Mutating a minibinder against a Bacillota ATPase domain

A methionine on a helix of the target lay where the first and second helices of the starting binder both reached it, with other nonpolar residues nearby and charged ones around them. The target was a histidine kinase/HSP90-like ATPase domain-containing protein from Bacillota, possibly just one domain of it, and the binder had 94 residues. Every structure and outcome here came from a prediction model, so effects on binding are informed guesses and not measurements.

Target sequence: MNREKFNFIVPAKAENLSMVRLTTSAIASKSNFSIEKIEDLKLCISEICNIIIKSESSEVFNIEYFLESEEIEVSIVGLEKPKQELEDIEMSKMILKALIEDVTFSKDHIKIRLIV

Starting binder: MTEEELEKKYLKDLKFDGERKEEYLKRVAIKSKEKGDDETFENIYKAMIKSLENSVKRSEKKLAKFGALAEKQIKLAIKFIKKLEKIHEEFKAS

A model of the two together, with the target as the first chain:
């Protein structure tokens, strides 16, 4: 009804992180988020993408955005078992939770919710 | 990919990771002060410093084999340790 869905898929490579950040900014800007909140969202999505690259848990960044008037939900989906254990994974989780309160780590996806 | 090419890639990755850590810690400092949550900042800061110190140790072991590249890796990791220390000092003073 008022919920718009956006899908974005690119190869899981560091060279595509700027494209992910630009896309995230463009979508989140359709709602009334502060610049500060949009920057925090972009940092969180970038760190999740870095986790995917380092852990080799997907060959793509497969990102679903769900946008409402006062909320954005971003799901990075299609994750498989990590092929490499990350030395810094617990540090990354602490950073994500410090920047955005609503971050969920699941078996096959990571979800962020940001409320205006 | 040769061993030297892998070490050059590691140097580039270390620079990228260091710049990320600096940016993240600055944002975490702001959020932690807003919430009065010094413990979260301290835990993240300590984890970042430990990660960079481990990079120095790994690169020191490489000096005999990759001399100049390992030296750049050590200098770069130390540079970011100092940047994080400055953020930590400012956080404690605020």
């Amino acid at each position: 009804m008022n919920r718009e869905k956006f899908n974005f898929i690119v190869p899981a490579k560091a060279e595509n992180l700027s494209m992910v950040r630009l896309t995230t900014s463009a979508i989140a800007s359709k709602s009334n988020f502060s610049i500060e909140k949009i920057e925090d969202l972009k940092l969180c999505i970038s760190e999740i993408c870095n986790i995917i690259i380092k852990s080799e848990s997907s060959e793509v960044f497969n990102i679903e955005y769900f946008l409402e008037s006062e909320e954005i939900e971003v799901s990075i989906v299609g994750l498989e078992k990590p092929k490499q254990e990350l030395e810094d994974i617990e540090m990354s989780k602490m950073i994500l939770k410090a920047l955005i309160e609503d971050v969920t780590f699941s078996k096959d996806h990571i979800k962020i919710r940001l409320i205006v | 990919m040769t061993e030297e090419e892998l070490e050059k890639k590691y140097l580039k990755d270390l620079k990228f990771d260091g710049e990320r850590k600096e940016e993240y810690l600055k944002r975490v400092a702001i959020k932690s002060k807003e919430k009065g949550d010094d413990e979260t900042f301290e835990n993240i800061y300590k984890a970042m410093i430990k990660s960079l110190e481990n990079s120095v140790k790994r690169s020191e072991k490489k000096l005999a084999k990759f001399g100049a590249l390992a030296e750049k890796q050590i200098k770069l990791a130390i540079k970011f340790i100092k940047k994080l220390e400055k953020i930590h000092e400012e956080f404690k003073a605020s």

Mutations always refer to the binder, and each design was made from the running best and compared with it.

Design 1. I44S with R58F was far inferior by the score to the starting binder. On helix 2, I44 had rested against target M94 and I95, and R58 had formed a salt bridge with target E87. The model could not place the variant reliably. Either the lost nonpolar bulk or the lost charge could have been responsible.

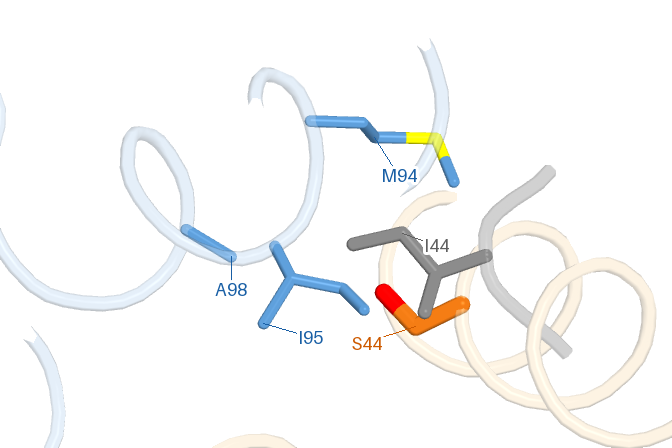
I44S beside target M94, I95 and A98, with the old side chain in gray, the new one in orange and target residues in blue. Here and below, any dashes link polar atoms that lie close in one sampled model; some don't hold up in repeat predictions, and the text doesn't count them.

Design 2. V28M and E34H, both on helix 1, gave a far inferior score. V28 had sat against target A98, while E34 had no lasting contact. No dependable binding mode emerged. A long methionine may have crowded a spot that suited valine, though the histidine could not be excluded.

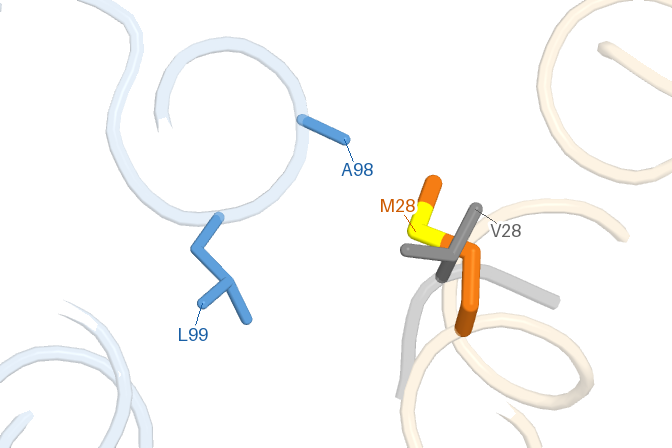
V28M near target A98 and L99.

Design 3. E23D with R27G came out far inferior by the score. Both helix 1 residues had touched target L43, and R27 had also paired with target D40. The variant's placement was uncertain. Glycine removes that charge pair and tends to destabilize helices, while aspartate shortens the reach toward the leucine.

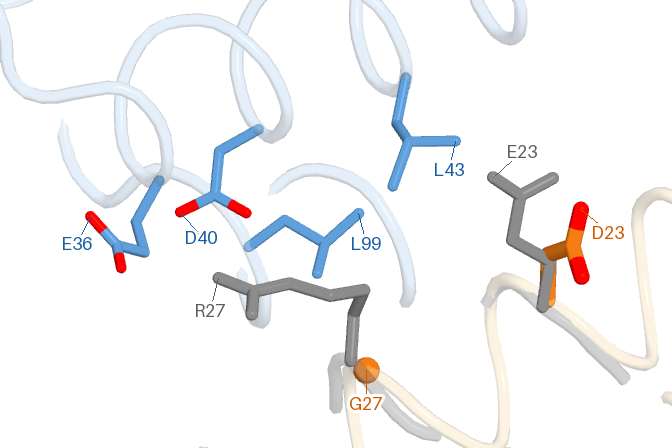
R27G and E23D with target E36, D40, L43 and L99.

Design 4. The score for T40L with I44V was inferior. On helix 2, T40 had only grazed target A98, and I44 had covered target M94 and I95. The model again found no convincing arrangement. Valine may have underfilled its place, or leucine overfilled the neighboring one.

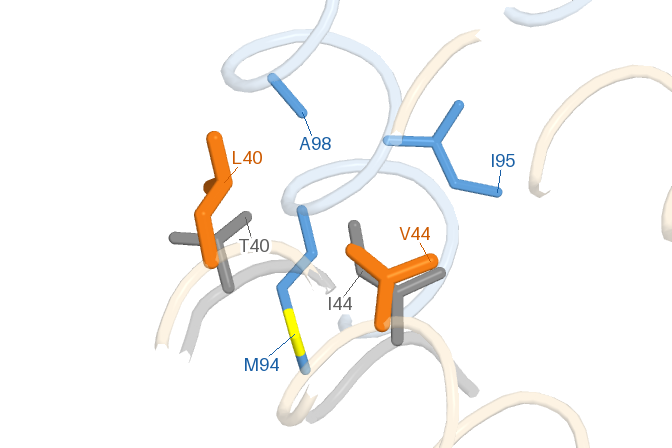
I44V and T40L near target M94, I95 and A98.

Design 5. K21L with K46S was far superior by the score and became the running best. On helix 1, L21 lay against target M91 as the lysine had, while position 46 on helix 2 made no consistent contact before or after. Leucine plausibly suited the methionine better, offering nonpolar surface without a charge to bury, but the two mutations were not separated.

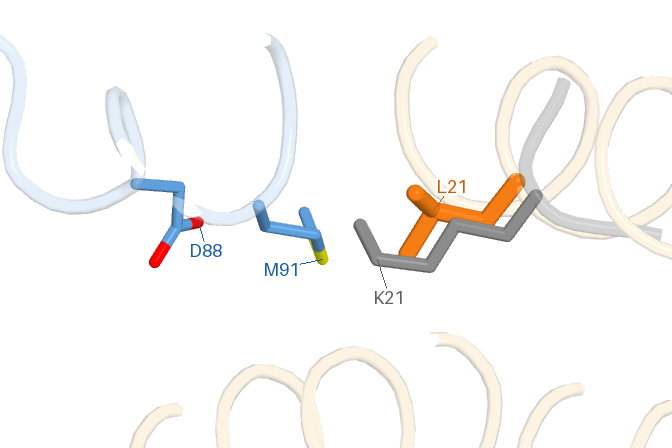
K21L beside target D88 and M91.

Design 6. R20L with E23N proved far inferior by the score. On helix 1, R20 had bridged to target E47 while sitting near the like-charged target K54. In the running best, E23 paired with target R21 and touched target L43. The variant could not be positioned with confidence, suggesting that relief of the repulsion did not make up for removing the salt bridges.

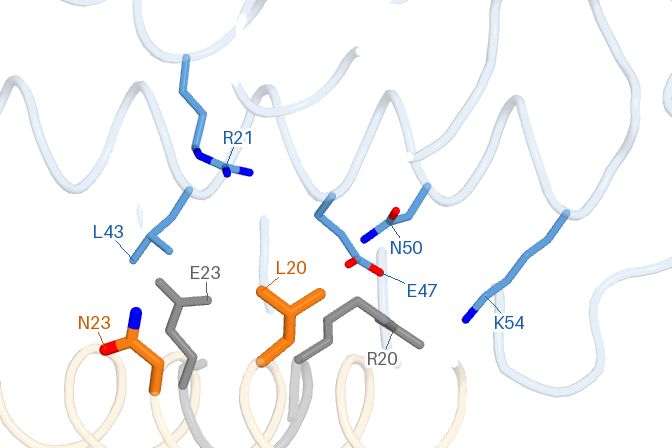
R20L and E23N among target R21, L43, E47, N50 and K54.

Design 7. R27F with R58Y was far inferior by the score. R27 had hydrogen-bonded to the backbone of target E36, paired with target D40 and leaned on target L43, while R58 had paired with target E87. The binder now sat differently, with F27 making no sustained contact and Y58 against target E39. Neutral rings cannot form salt bridges, which may explain the shift.

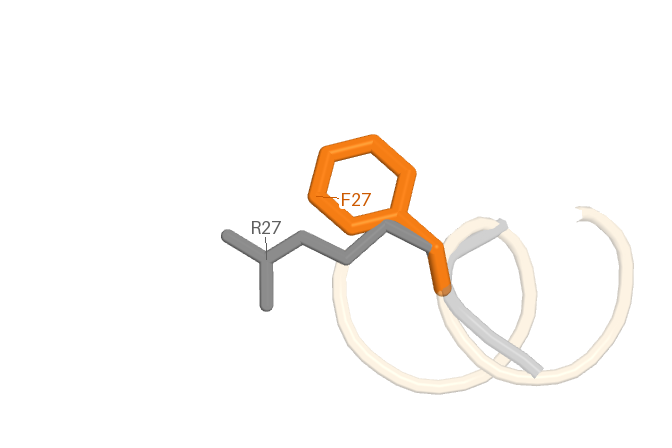
R27F with the old binder laid onto the new pose and no target residue close enough to draw.

Design 8. N43R with I44T produced a far inferior score. Position 43 on helix 2 only brushed target M94 in either form. Where I44 had sat firmly against target M94 and I95, T44 merely skimmed them and target A98. New contacts from binder R27 to target E36 and binder S51 to target M91 did not compensate. The smaller, more polar threonine was the likelier cause.

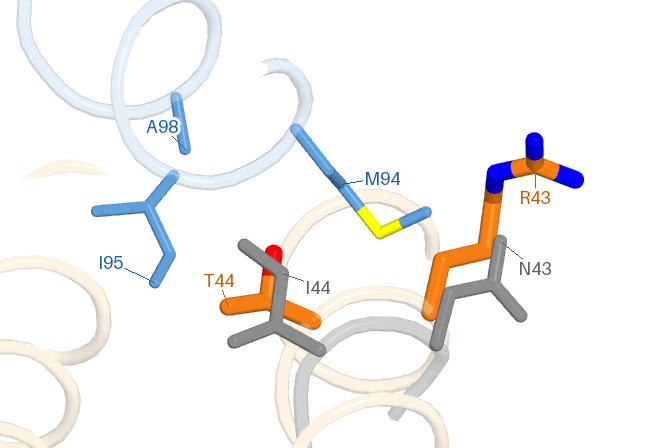
I44T and N43R near target M94, I95 and A98.

Design 9. D17P with N43T was far inferior by the score. D17 on helix 1 had formed a salt bridge with target K54, and N43 had only just reached target M94. The predicted complex became unreliable. Proline both removes the charge and can disrupt a helix, making it the stronger suspect.

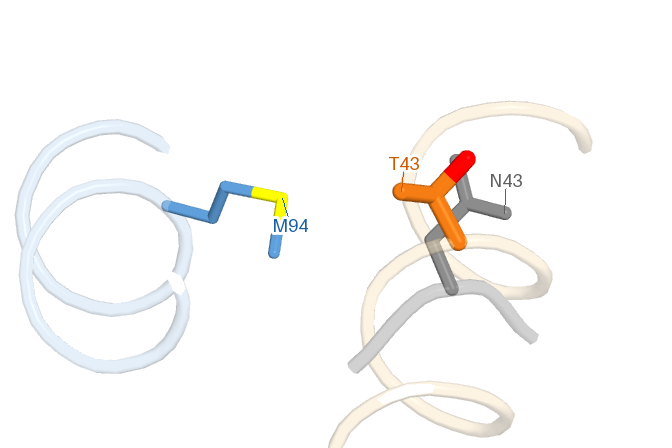
N43T next to target M94.

Design 10. D17S with L21S was inferior by the score. Neither serine kept a regular contact, so the bridge to target K54 and the packing against target M91 both went. Binder R58 also lost its bridge to target E87, although binder R27 gained one to target E36. Serine was probably too short for either role.

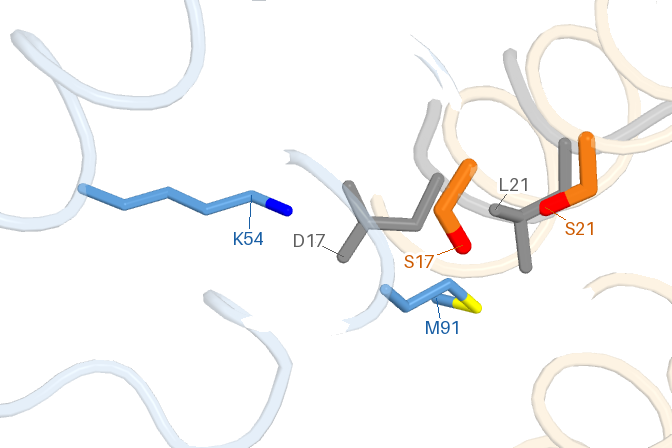
D17S and L21S with target K54 and M91.

Design 11. K35E, made alone, was far inferior by the score. K35 on helix 1 had paired with E101 in a target loop, and with glutamate there the model settled on no trustworthy placement. The reversal presumably turned an attraction into a repulsion between acids.

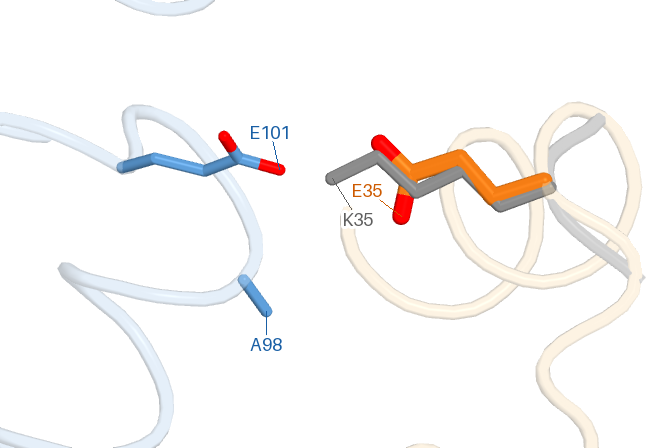
K35E near target A98 and E101, with the variant laid onto the earlier design's pose.

Design 12. S55I with A64G was superior by the score and was carried forward as the running best. Neither helix 2 position touched the target consistently before or after, so the contacts did not explain the gain.

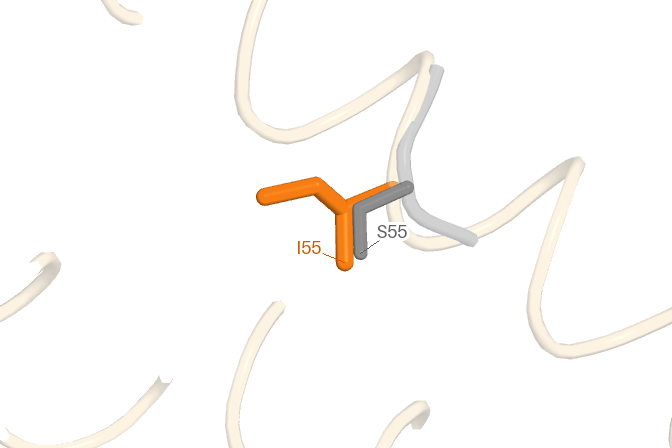
S55I, with no target residue close enough to draw.

Design 13. The single mutation S51N gave an inferior score. S51 on helix 2 had hydrogen-bonded to D88 in a target loop, whereas N51 only grazed that aspartate and target M91. Binder R20 also lost contact with target N50, and binder R58 its bridge to target E87. The larger amide apparently could not reproduce the hydroxyl's fit.

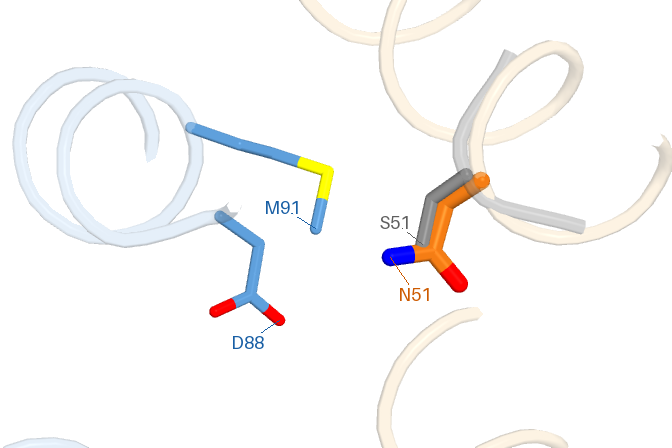
S51N beside target D88 and M91.

Design 14. K35M with A47I was far inferior by the score. K35 had paired with target E101, and A47 on helix 2 had nestled against target M91. The variant's position was left in doubt. Methionine lacked the positive charge, as glutamate had in design 11, and isoleucine may have been too bulky for the alanine's space.

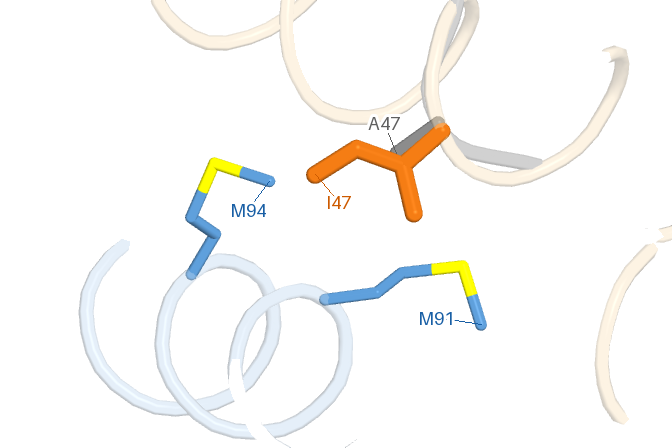
A47I near target M91 and M94, with the variant laid onto the earlier design's pose.

Design 15. Y24F with S51A came out inferior by the score. On helix 1, F24 kept the tyrosine's packing against target L43, E47 and I95 and added target L99, but lost the hydrogen bond to that glutamate. A51 gave up the bond to target D88. Binder R20 also drew away from target N50, and binder K31 no longer pressed against target D40. Design 13 suggested that losing S51 contributed.

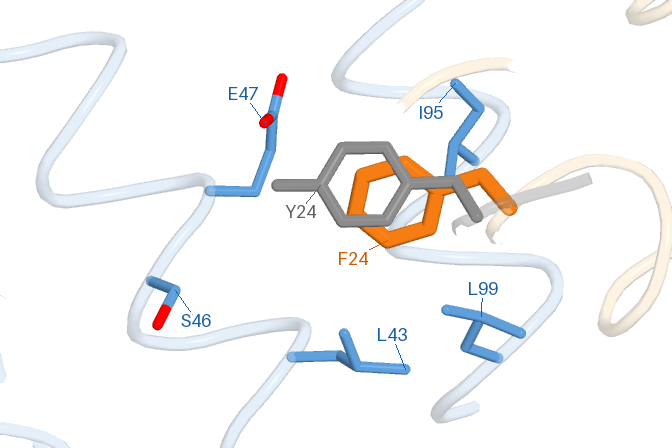
Y24F among target L43, S46, E47, I95 and L99.

Design 16. Y24S on its own was superior by the score and became the running best. The serine only lightly touched target L43, I95 and L99, giving up the ring's packing and its hydrogen bond to target E47. Binder R20, R27 and V28 gained packing against target E47, E36 and L99 respectively, while binder E23 and K31 lost theirs against target L43 and D40. Removing the ring may have let helix 1 settle more favorably. The tyrosine's hydrogen bond was evidently dispensable, pointing further to S51A in design 15.

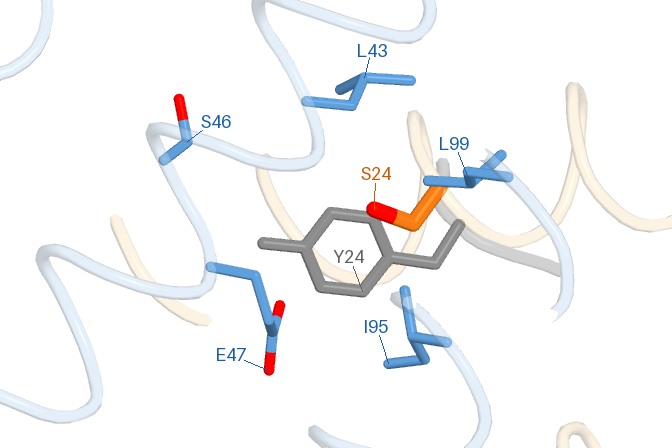
Y24S among target L43, S46, E47, I95 and L99.

Design 17. F16N with K92L was about level by the score, and the running best stood. F16 on helix 1 had lain against target A14 and E15, which N16 did not maintain, and binder E23 lost its bridge to target R21. Position 92 on helix 3 had no persistent contact either way. The lost contacts seemed to matter little, unless L92 offset them.

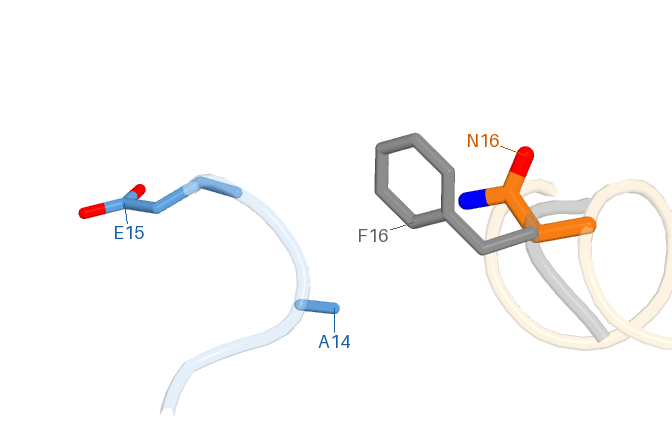
F16N beside target A14 and E15.

The best overall was design 16, carrying K21L, Y24S, K46S, S55I and A64G. It was far superior by the score to the start, and its interface was predicted with confidence.

Final binder: MTEEELEKKYLKDLKFDGERLEESLKRVAIKSKEKGDDETFENIYSAMIKSLENIVKRSEKKLGKFGALAEKQIKLAIKFIKKLEKIHEEFKAS

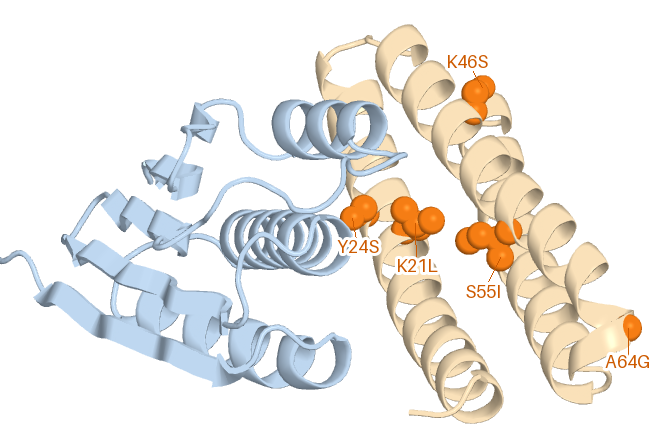
The whole final complex, with the target in pale blue, the binder in pale orange and side chains that differ from the start as orange spheres.

The predictions favored nonpolar cover for target M91, M94, I95, A98 and L99, supplied by binder L21, V28, I44, A47 and M48. Size appeared to matter: designs with a smaller residue at binder position 44, or a larger one at 28 or 47, fared worse, though always alongside another mutation. At binder position 24, serine was preferred to tyrosine despite making less contact.

Around that patch, the predictions favored complementary charges: binder R20 for target E47, R27 and K31 for target D40, K35 for target E101, R58 for target E87, and D17 for target K54. Binder S51 supplied a small hydroxyl for target D88. Single mutations argued most directly against an acid at binder position 35 and an asparagine at 51. Paired ones also argued against trading the salt-bridging residues for neutral side chains, including glycine or proline in helix 1.